Engineer: The target is the molybdopterin synthase sulfur carrier subunit from the Asgard group, and the binder is a nanobody. The site mixes greasy side chains with acids and glutamines, so a binder has to bury oil without stranding charge. These are the sequences, each numbered sequentially.

Target: MTIKIEFRGPLESHGIQTTYHVDVQTRRRVRDVLDGLLQQNGGLEEIFSNLRTIEQNTMILLNEKDVTLFDGLDTKIEDGDNLLVLPLVHGG

Starting nanobody: QVQLQESGGGLVQAGGSLTLSCAVSGLISSISAVGWFRQAPGKEREFVAAIDWVYGILYYTDSVKGRFTISRDNAKNTVFLQMNSLKPEDTAVYYCAAKLPRKGPDVYVPSDYDYWGQGTQVTVSS

In silico complex, binder last:
Amino acid sequence: MTIKIEFRGPLESHGIQTTYHVDVQTRRRVRDVLDGLLQQNGGLEEIFSNLRTIEQNTMILLNEKDVTLFDGLDTKIEDGDNLLVLPLVHGG
Amino acid sequence: QVQLQESGGGLVQAGGSLTLSCAVSGLISSISAVGWFRQAPGKEREFVAAIDWVYGILYYTDSVKGRFTISRDNAKNTVFLQMNSLKPEDTAVYYCAAKLPRKGPDVYVPSDYDYWGQGTQVTVSS
């Protein structure tokens, strides 16, 4: 099962890979894929630190629709899905 | 406290296939990832593929993507590397390795792996 994940915003300005083609042996949730990438990609971890920071500071689109329209981070991924992780640019 | 033993190497003609196996034993619950690396004569050890131990996320170097498949059999604690469409450039000693959890580790970097097997030779003739 293969999905595409793209991070927008600060990663490119830090010279860190922004697009990930993720293969998994079994069906996973959005949170599992994001956590797994953070655990195995030090550049991502430097920018986002952990899954909670991603959740608080980004909008996540699954096939161009906000994951909050589904099960949020618990939404299960299908083969060929596209995730887009966008920074929330409007501070409090 | 993790032991790794590779098998399945050998001589194969270009365009052929081989399956490598990595038997993983010991404190298996402490592993973060298992990876395959290779070293050709006169070259540095390079990343080939890896499997995340928790989520089963698969990683491949670009030159093997679409030709090699990494997988895990949980019942046997065995990691496989199915190598198809082999080229003479794939000739190398192949190593499996296990990575423990670390702050900011990269699955691609050999020095981030804590336990290593002895290696198995793969030779691809033209």
């Amino acid at each position: 099962m293969t999905i595409k994940i793209e991070f927008r915003g600060p990663l490119e300005s830090h010279g860190i890979q922004t697009t990930y083609h993720v293969d998994v042996q079994t069906r996973r949730r959005v949170r599992d894929v994001l956590d797994g990438l953070l655990q195995q990609n030090g550049g991502l971890e430097e920018i986002f630190s952990n899954l909670r920071t991603i959740e608080q500071n980004t909008m996540i689109l699954l096939n161009e629709k906000d994951v909050t329209l589904f099960d949020g981070l618990d939404t299960k991924i299908e083969d060929g899905d596209n995730l887009l992780v966008l920074p929330l640019v409007h501070g409090g | 406290q993790v032991q790794l033993q590779e098998s399945g190497g050998g001589l194969v003609q270009a365009g052929g296939s081989l399956t490598l196996s990595c038997a993983v034993s010991g404190l298996i619950s402490s592993i973060s990832a298992v990876g395959w690396f290779r070293q050709a004569p006169g070259k540095e050890r390079e990343f080939v593929a890896a499997i995340d131990w928790v989520y089963g996320i698969l990683y491949y170097t670009d030159s093997v993507k679409g030709r090699f498949t990494i997988s895990r059999d949980n019942a046997k604690n065995t990691v496989f590397l199915q190598m198809n469409s082999l080229k003479p450039e794939d000739t190398a000693v192949y190593y499996c390795a296990a990575k423990l959890p670390r702050k900011g580790p990269d699955v691609y970097v050999p020095s981030d792996y804590d336990y290593w097997g002895q290696g198995t030779q793969v030779t691809v003739s033209s």

Analyst: On the target, Val22, Val24, Val33 and Leu37 supply the grease. Around them are Asp23, Asp32, Asp35 and Glu45, the glutamines Gln25, Gln39 and Gln40, and a basic Arg28. Everything here is computed, structures and outcomes alike: nobody has made or tested any of these binders, and every statement about binding is a prediction.

Engineer: The starting nanobody is the reference, then. The first mutant pairs Asp52Asn in CDR2 with Asp106Ser in CDR3. Asp52 hydrogen-bonds to target Gln40, and the Asp106 side chain to the backbone of target Gly42. True or false: the pair would boost the binder's predicted affinity for the target.

Analyst: False; predicted affinity goes down, by a wide margin. The model finds no reliable placement for either new residue. Both substitutions remove a negative charge, which may matter, but the pair can't be split.

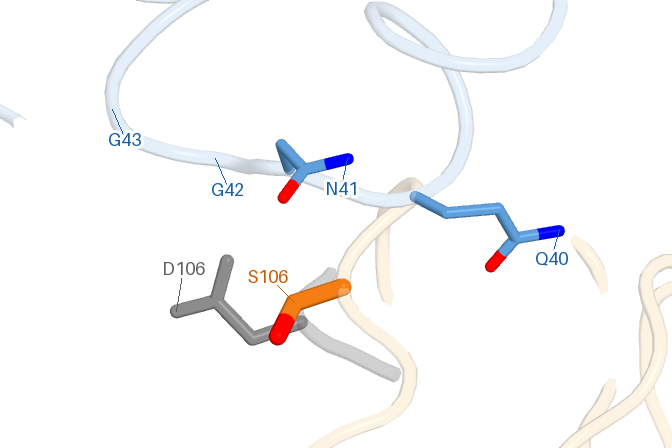
Asp106Ser near target Gln40, Asn41 and Gly42, laid onto the earlier design's pose, with the old side chain gray, the new one orange and the target blue. Dashes in these pictures mark polar contacts in a single prediction; the text counts only contacts that most of the models share.

Engineer: The reference is unchanged. Ile57Lys is a single substitution in CDR2, where Ile57 packs against target Val22, Val24, Val33 and Gly36. Is it deleterious to predicted binding of the target?

Analyst: Yes, strongly deleterious by prediction. The modelled complex loses its dependable pose. A charged lysine is probably a poor match for a patch made largely of valines.

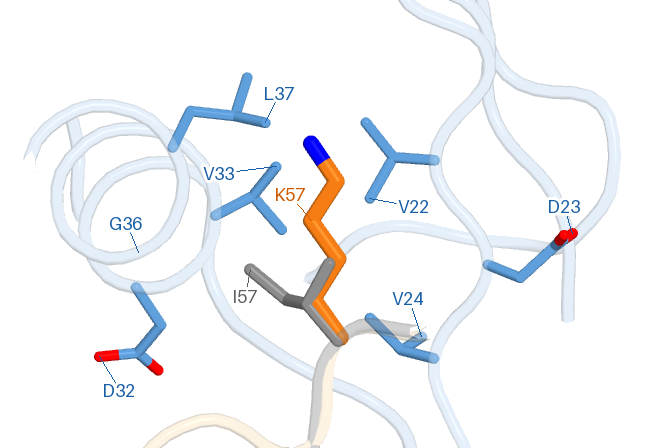
Ile57Lys laid onto the earlier design's pose, beside target Val22, Val24, Val33 and Gly36.

Engineer: Next, two CDR3 substitutions on the same reference: Lys99Ala and Pro105Ile. Lys99 hydrogen-bonds to target Gln40, while Pro105 only grazes the stretch from Gln39 to Gly42. Is this mutant worth synthesizing, judging by whether its predicted binding is tighter?

Analyst: No, it probably binds far worse. Neither new residue is placed with confidence. Alanine cannot replace lysine's side-chain hydrogen bond, which may contribute, but the share due to Pro105Ile is unknown.

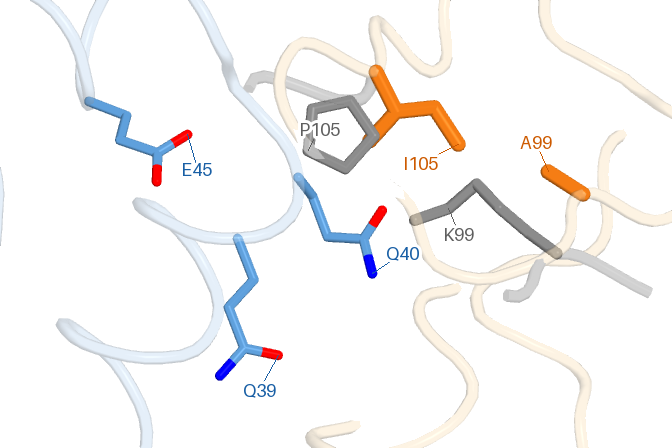
Pro105Ile and Lys99Ala near target Gln39, Gln40 and Glu45.

Engineer: Asp106Thr, alone this time, again puts the side-chain hydrogen bond to the Gly42 backbone at stake. Is the mutant predicted to hold onto the target as well as before?

Analyst: No, it is predicted to hold on much less well, with no trustworthy pose. Here the loss belongs to position 106 itself. Threonine is polar but uncharged, so the acid's charge may be what is missed.

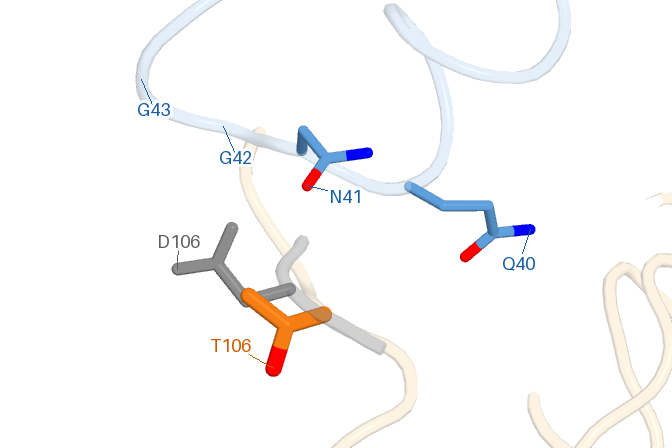
Asp106Thr near target Gln40, Asn41 and Gly42.

Engineer: Now Tyr59Thr in CDR2 together with Asp106Asn in CDR3. Tyr59 packs on target Gln40; Asp106 has the Gly42 backbone contact. True or false: this boosts predicted affinity.

Analyst: False; the expected affinity drops sharply, and neither residue settles into a credible position. Asparagine, like threonine, lacks the charge of aspartate, and Thr59 lacks tyrosine's ring. Either could contribute.

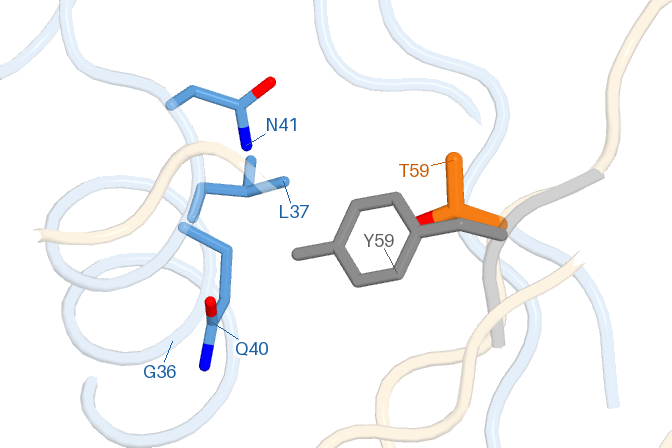
Tyr59Thr laid onto the earlier design's pose, near target Gly36, Leu37, Gln40 and Asn41.

Engineer: Against the same reference, Ala33Asn in CDR1 comes with Ile57Tyr in CDR2. Ala33 makes only slight contact with target Gln40, while Ile57 covers the valine patch. Is the pair deleterious?

Analyst: Yes, severely so in the predictions, and the binding pose is again unreliable. Tyrosine is bulkier than isoleucine and carries a polar hydroxyl, so it may suit the patch poorly. Ala33Asn could also share the blame.

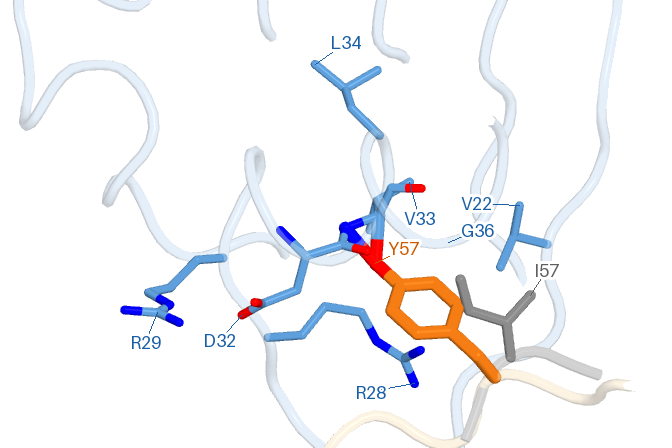
Ile57Tyr near target Val22, Arg28, Asp32, Val33 and Gly36.

Engineer: Tyr55Leu is a single CDR2 substitution. Tyr55 packs on target Asp32, Asp35 and Gly36, hydrogen-bonds to Asp35, and makes a backbone hydrogen bond to Arg28. Is the mutant worth synthesizing, going by its predicted binding?

Analyst: No, it probably binds far worse; the model cannot place Leu55 confidently. Leucine is greasy but has neither an aromatic ring nor a hydroxyl, and this acidic corner likely rewards at least one of them.

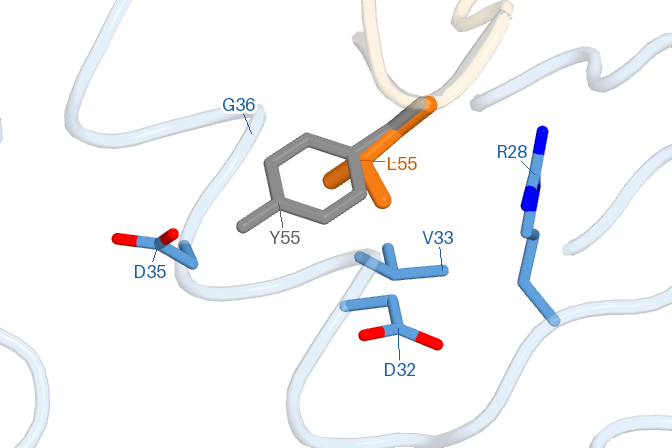
Tyr55Leu laid onto the earlier design's pose, near target Arg28, Asp32, Asp35 and Gly36.

Engineer: Two CDR2 neighbors change next: Ile57Arg and Leu58Asn. Ile57 sits on the valine patch, and Leu58 packs on target Asp23 while pairing with it backbone to backbone. Is this mutant predicted to hold on as well as the reference?

Analyst: No, the modelled grip is far weaker, and no firm pose emerges. Both substitutions exchange a greasy side chain for a polar or charged one, a plausible cause, though their effects aren't separated.

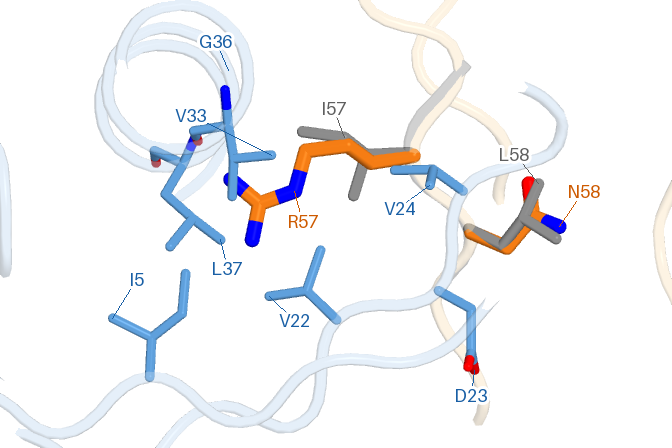
Ile57Arg and Leu58Asn laid onto the earlier design's pose, near target Val22, Asp23, Val24 and Val33.

Engineer: Ala33Asp in CDR1 is combined with Tyr108Arg in CDR3. Both old residues sit at the margin, Ala33 lightly touching target Gln40 and Tyr108 lightly touching Asn41. True or false: predicted affinity improves.

Analyst: False; it is predicted to fall a long way, with neither new residue confidently placed. Each substitution introduces a charge, but such slight starting contacts don't explain a loss this large.

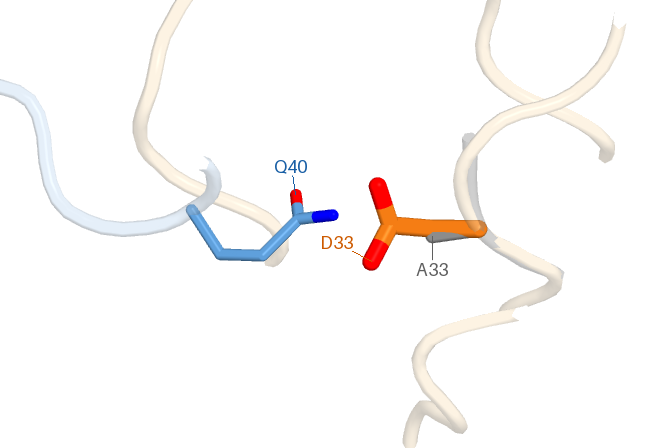
Ala33Asp laid onto the earlier design's pose, near target Gln40.

Engineer: Still on the starting reference, Ile57His joins Val107Ala. Ile57 packs on the valine patch; Val107, in CDR3, packs on target Gln40 and pairs with its backbone. Is that deleterious?

Analyst: Yes, heavily, according to the predictions, and the pose is lost. Histidine is more polar than isoleucine and alanine is smaller than valine, so both sites may give up greasy contact. Which matters more is open.

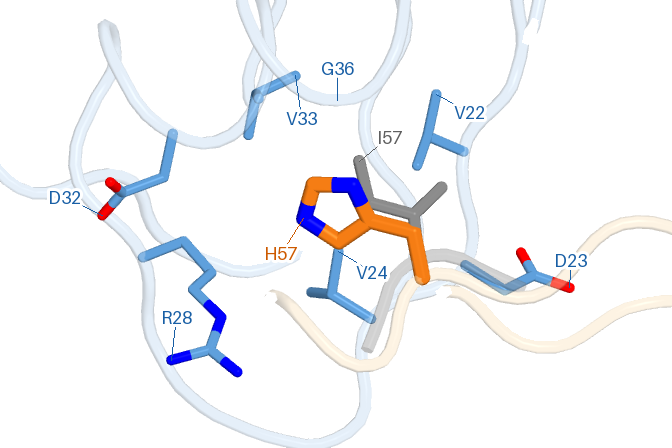
Ile57His near target Val22, Val24, Val33 and Gly36.

Engineer: Val107Ile goes the other way in size, and it is alone. The old valine packs on target Gln40 and pairs with its backbone. Is this one worth synthesizing?

Analyst: Yes, likely worth it: predicted binding is better, and Ile107 becomes part of the reference. It keeps both valine contacts. Nearby, Pro105 now packs on target Gln39 and Gln40 and pairs with the Gly42 backbone, while Asp106 loses its hydrogen bond there. The larger greasy side chain may favor this arrangement of CDR3.

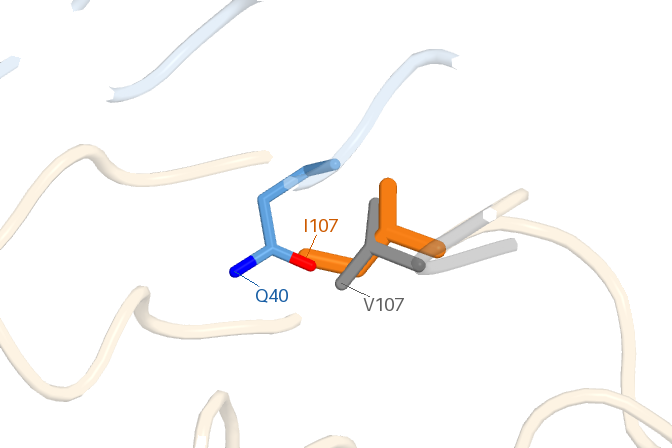
Val107Ile near target Gln40.

Engineer: From that new reference, Tyr59Phe is paired with the reversal Ile107Val. Tyr59 now packs on target Leu37 and Gln40, and Ile107 on Gln40. Is the mutant predicted to hold on as well?

Analyst: No, it is expected to hold on less well. Phe59 keeps Gln40 but loses Leu37, and Val107 keeps its own contacts while Pro105 drops its packing on Gln39, Gln40 and Gly42. The reversal probably contributes, since valine was also the weaker choice when position 107 changed alone; the effect of Phe59 is unresolved.

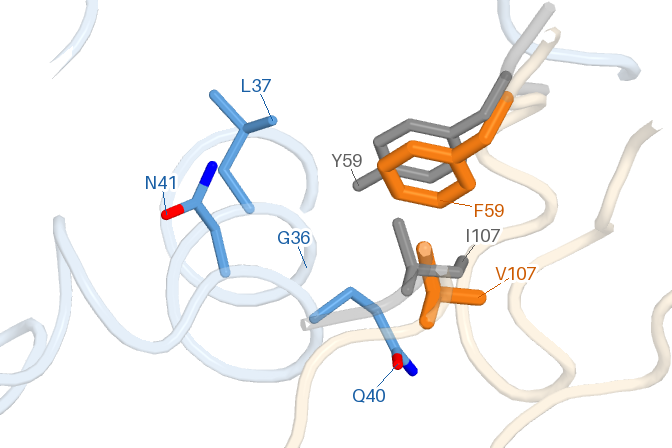
Tyr59Phe and Ile107Val near target Gly36, Leu37, Gln40 and Asn41.

Engineer: With Ile107 retained, consider Tyr55Phe plus Gly56Leu in CDR2. Tyr55 has its packing and its hydrogen bond to Asp35; Gly56 pairs with the backbone of target Gln25. True or false: predicted affinity goes up.

Analyst: False; predicted affinity goes down. Phe55 keeps the packing and the backbone contact with Arg28 but loses the bond to Asp35, as it has no hydroxyl. Leu56 keeps its pairing and adds packing on Gln25 and Arg28. The lost polar contact may outweigh that gain, though the pair isn't separated.

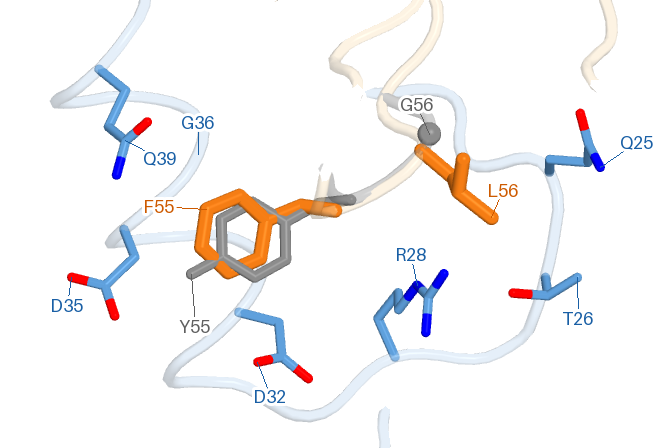
Tyr55Phe and Gly56Leu near target Gln25, Arg28, Asp32, Asp35 and Gly36.

Engineer: Leu58Gly now comes with Ile107Val. In the reference, Leu58 packs on target Asp23, Val24 and Gln25 and pairs with Asp23's backbone. Is the combination deleterious?

Analyst: Yes, very much so by prediction. Gly58 keeps the backbone pairing but, having no side chain, loses all that packing. Pro105 also lets go of Gln39, Gln40 and Gly42. New contacts from Tyr59, Tyr60 and Asp106 don't compensate. Both substitutions may contribute.

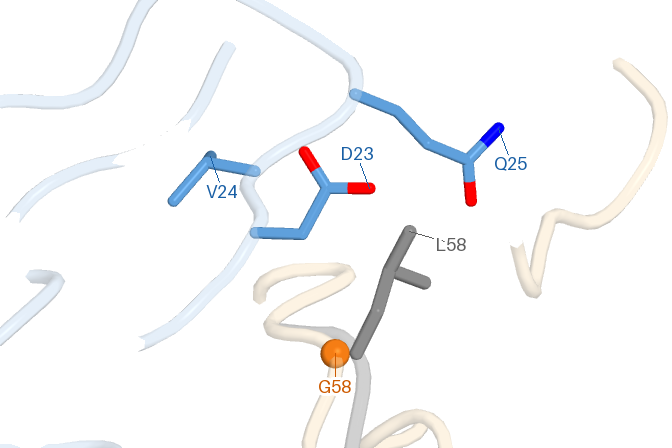
Leu58Gly near target Asp23, Val24 and Gln25.

Engineer: Val54Gln in CDR2 and Tyr108His in CDR3 both start from weak contacts: Val54 brushes target Arg28 and Gln39, and Tyr108 brushes Asn41. Is this mutant worth synthesizing?

Analyst: Yes, probably: the prediction is better, and both substitutions enter the reference. Gln54 gains a hydrogen bond to target Gln39, a sensible match of polar side chains. His108 has no steady contact with the target, so its part is unclear.

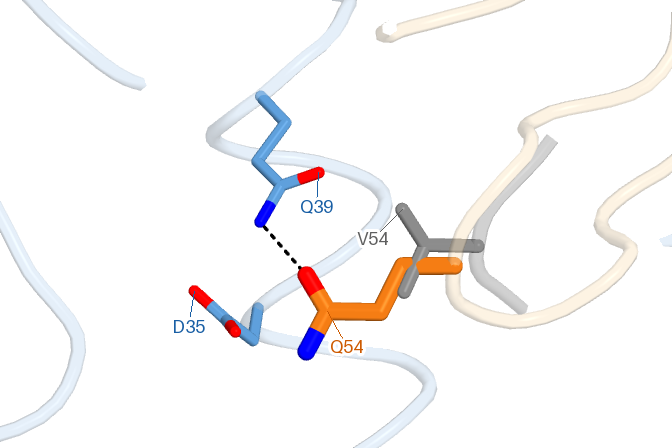
Val54Gln near target Asp35 and Gln39.

Engineer: On this updated reference, Gly56Asp is combined with Lys99Phe. Gly56 pairs with the backbone of target Gln25, and Lys99 hydrogen-bonds to Gln40. Is it still predicted to hold on as well?

Analyst: No, the computed hold is far weaker. Asp56 does form a salt bridge with target Arg28, but the Gln25 pairing goes, as does a backbone hydrogen bond from Arg72 to Gln25. Phe99 makes only passing contact with Gln40, being unable to replace lysine's hydrogen bond. The new charge pair evidently doesn't make up for the combined losses.

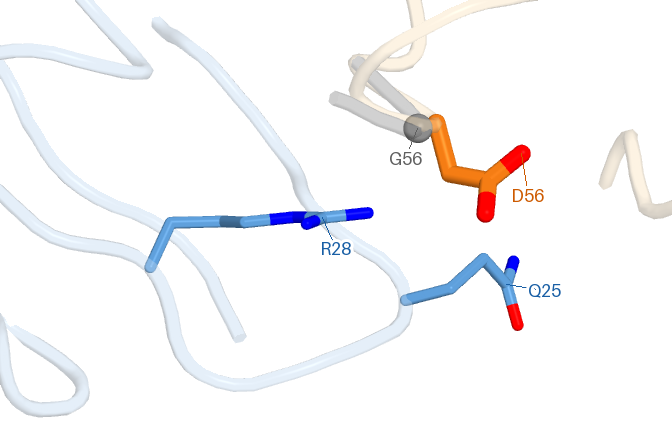
Gly56Asp near target Gln25 and Arg28.

Engineer: Leu58Ile and Tyr59Phe are both conservative CDR2 substitutions. Leu58 packs on target Asp23, Val24 and Gln25; Tyr59 packs on Gln40. True or false: they raise predicted affinity.

Analyst: False; predicted affinity falls steeply. Ile58 keeps the Asp23 pairing but loses Val24, and Phe59 still packs on Gln40. Pro105, over in CDR3, loses its contacts with Gln39, Gln40 and Gly42. The local changes look too small to explain the size of the drop.

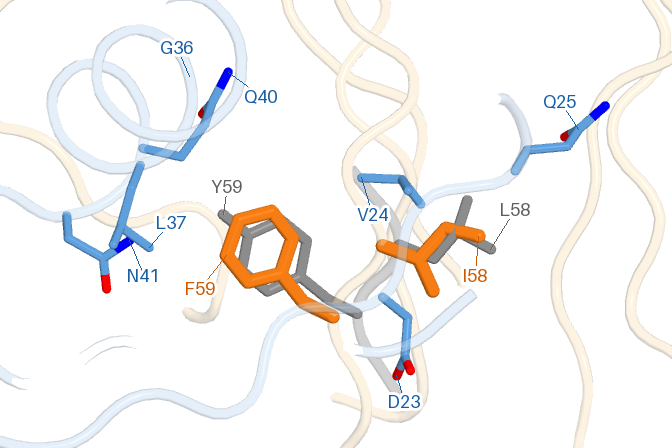
Leu58Ile and Tyr59Phe near target Asp23, Val24, Gln25, Leu37 and Gln40.

Engineer: Which design stands as the overall best?

Analyst: The one carrying Val107Ile, Val54Gln and Tyr108His. It is predicted to bind far better than the starting nanobody, and its modelled interface carries moderate confidence.

Final nanobody: QVQLQESGGGLVQAGGSLTLSCAVSGLISSISAVGWFRQAPGKEREFVAAIDWQYGILYYTDSVKGRFTISRDNAKNTVFLQMNSLKPEDTAVYYCAAKLPRKGPDIHVPSDYDYWGQGTQVTVSS

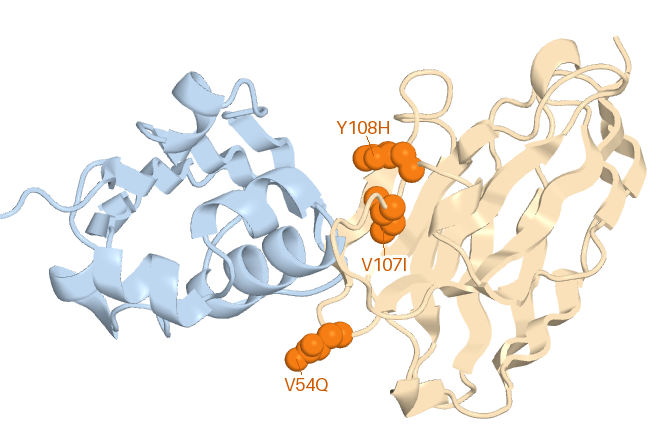
The whole final complex, with the target pale blue, the binder pale orange, and the side chains that differ from the start as orange spheres.

Engineer: What does this target want from a binder?

Analyst: The predictions favor a greasy, uncharged side chain at binder position 57, against target Val22, Val33 and Gly36. Isoleucine serves; lysine alone fares badly, and arginine, histidine and tyrosine do no better in pairs. Position 55 favors tyrosine, which combines packing with a hydrogen bond to Asp35. Leucine alone is far worse, and phenylalanine is worse alongside Gly56Leu.

At 107, isoleucine beats valine. At 58, leucine is the safest choice, and at 59 tyrosine is, though their replacements were only tried in combinations. Keep Asp106: threonine alone is costly, even though the final model shows no contact from that aspartate, so the reason remains uncertain.

Around target Gln39 and Gln40, polar partners such as Gln54, Asp52 and Lys99 look useful, with Gln54's benefit still tied to His108. Avoid putting charge on the valine patch, and don't trade the backbone pairing at Gly56 for a salt bridge to Arg28 on the assumption that it will pay.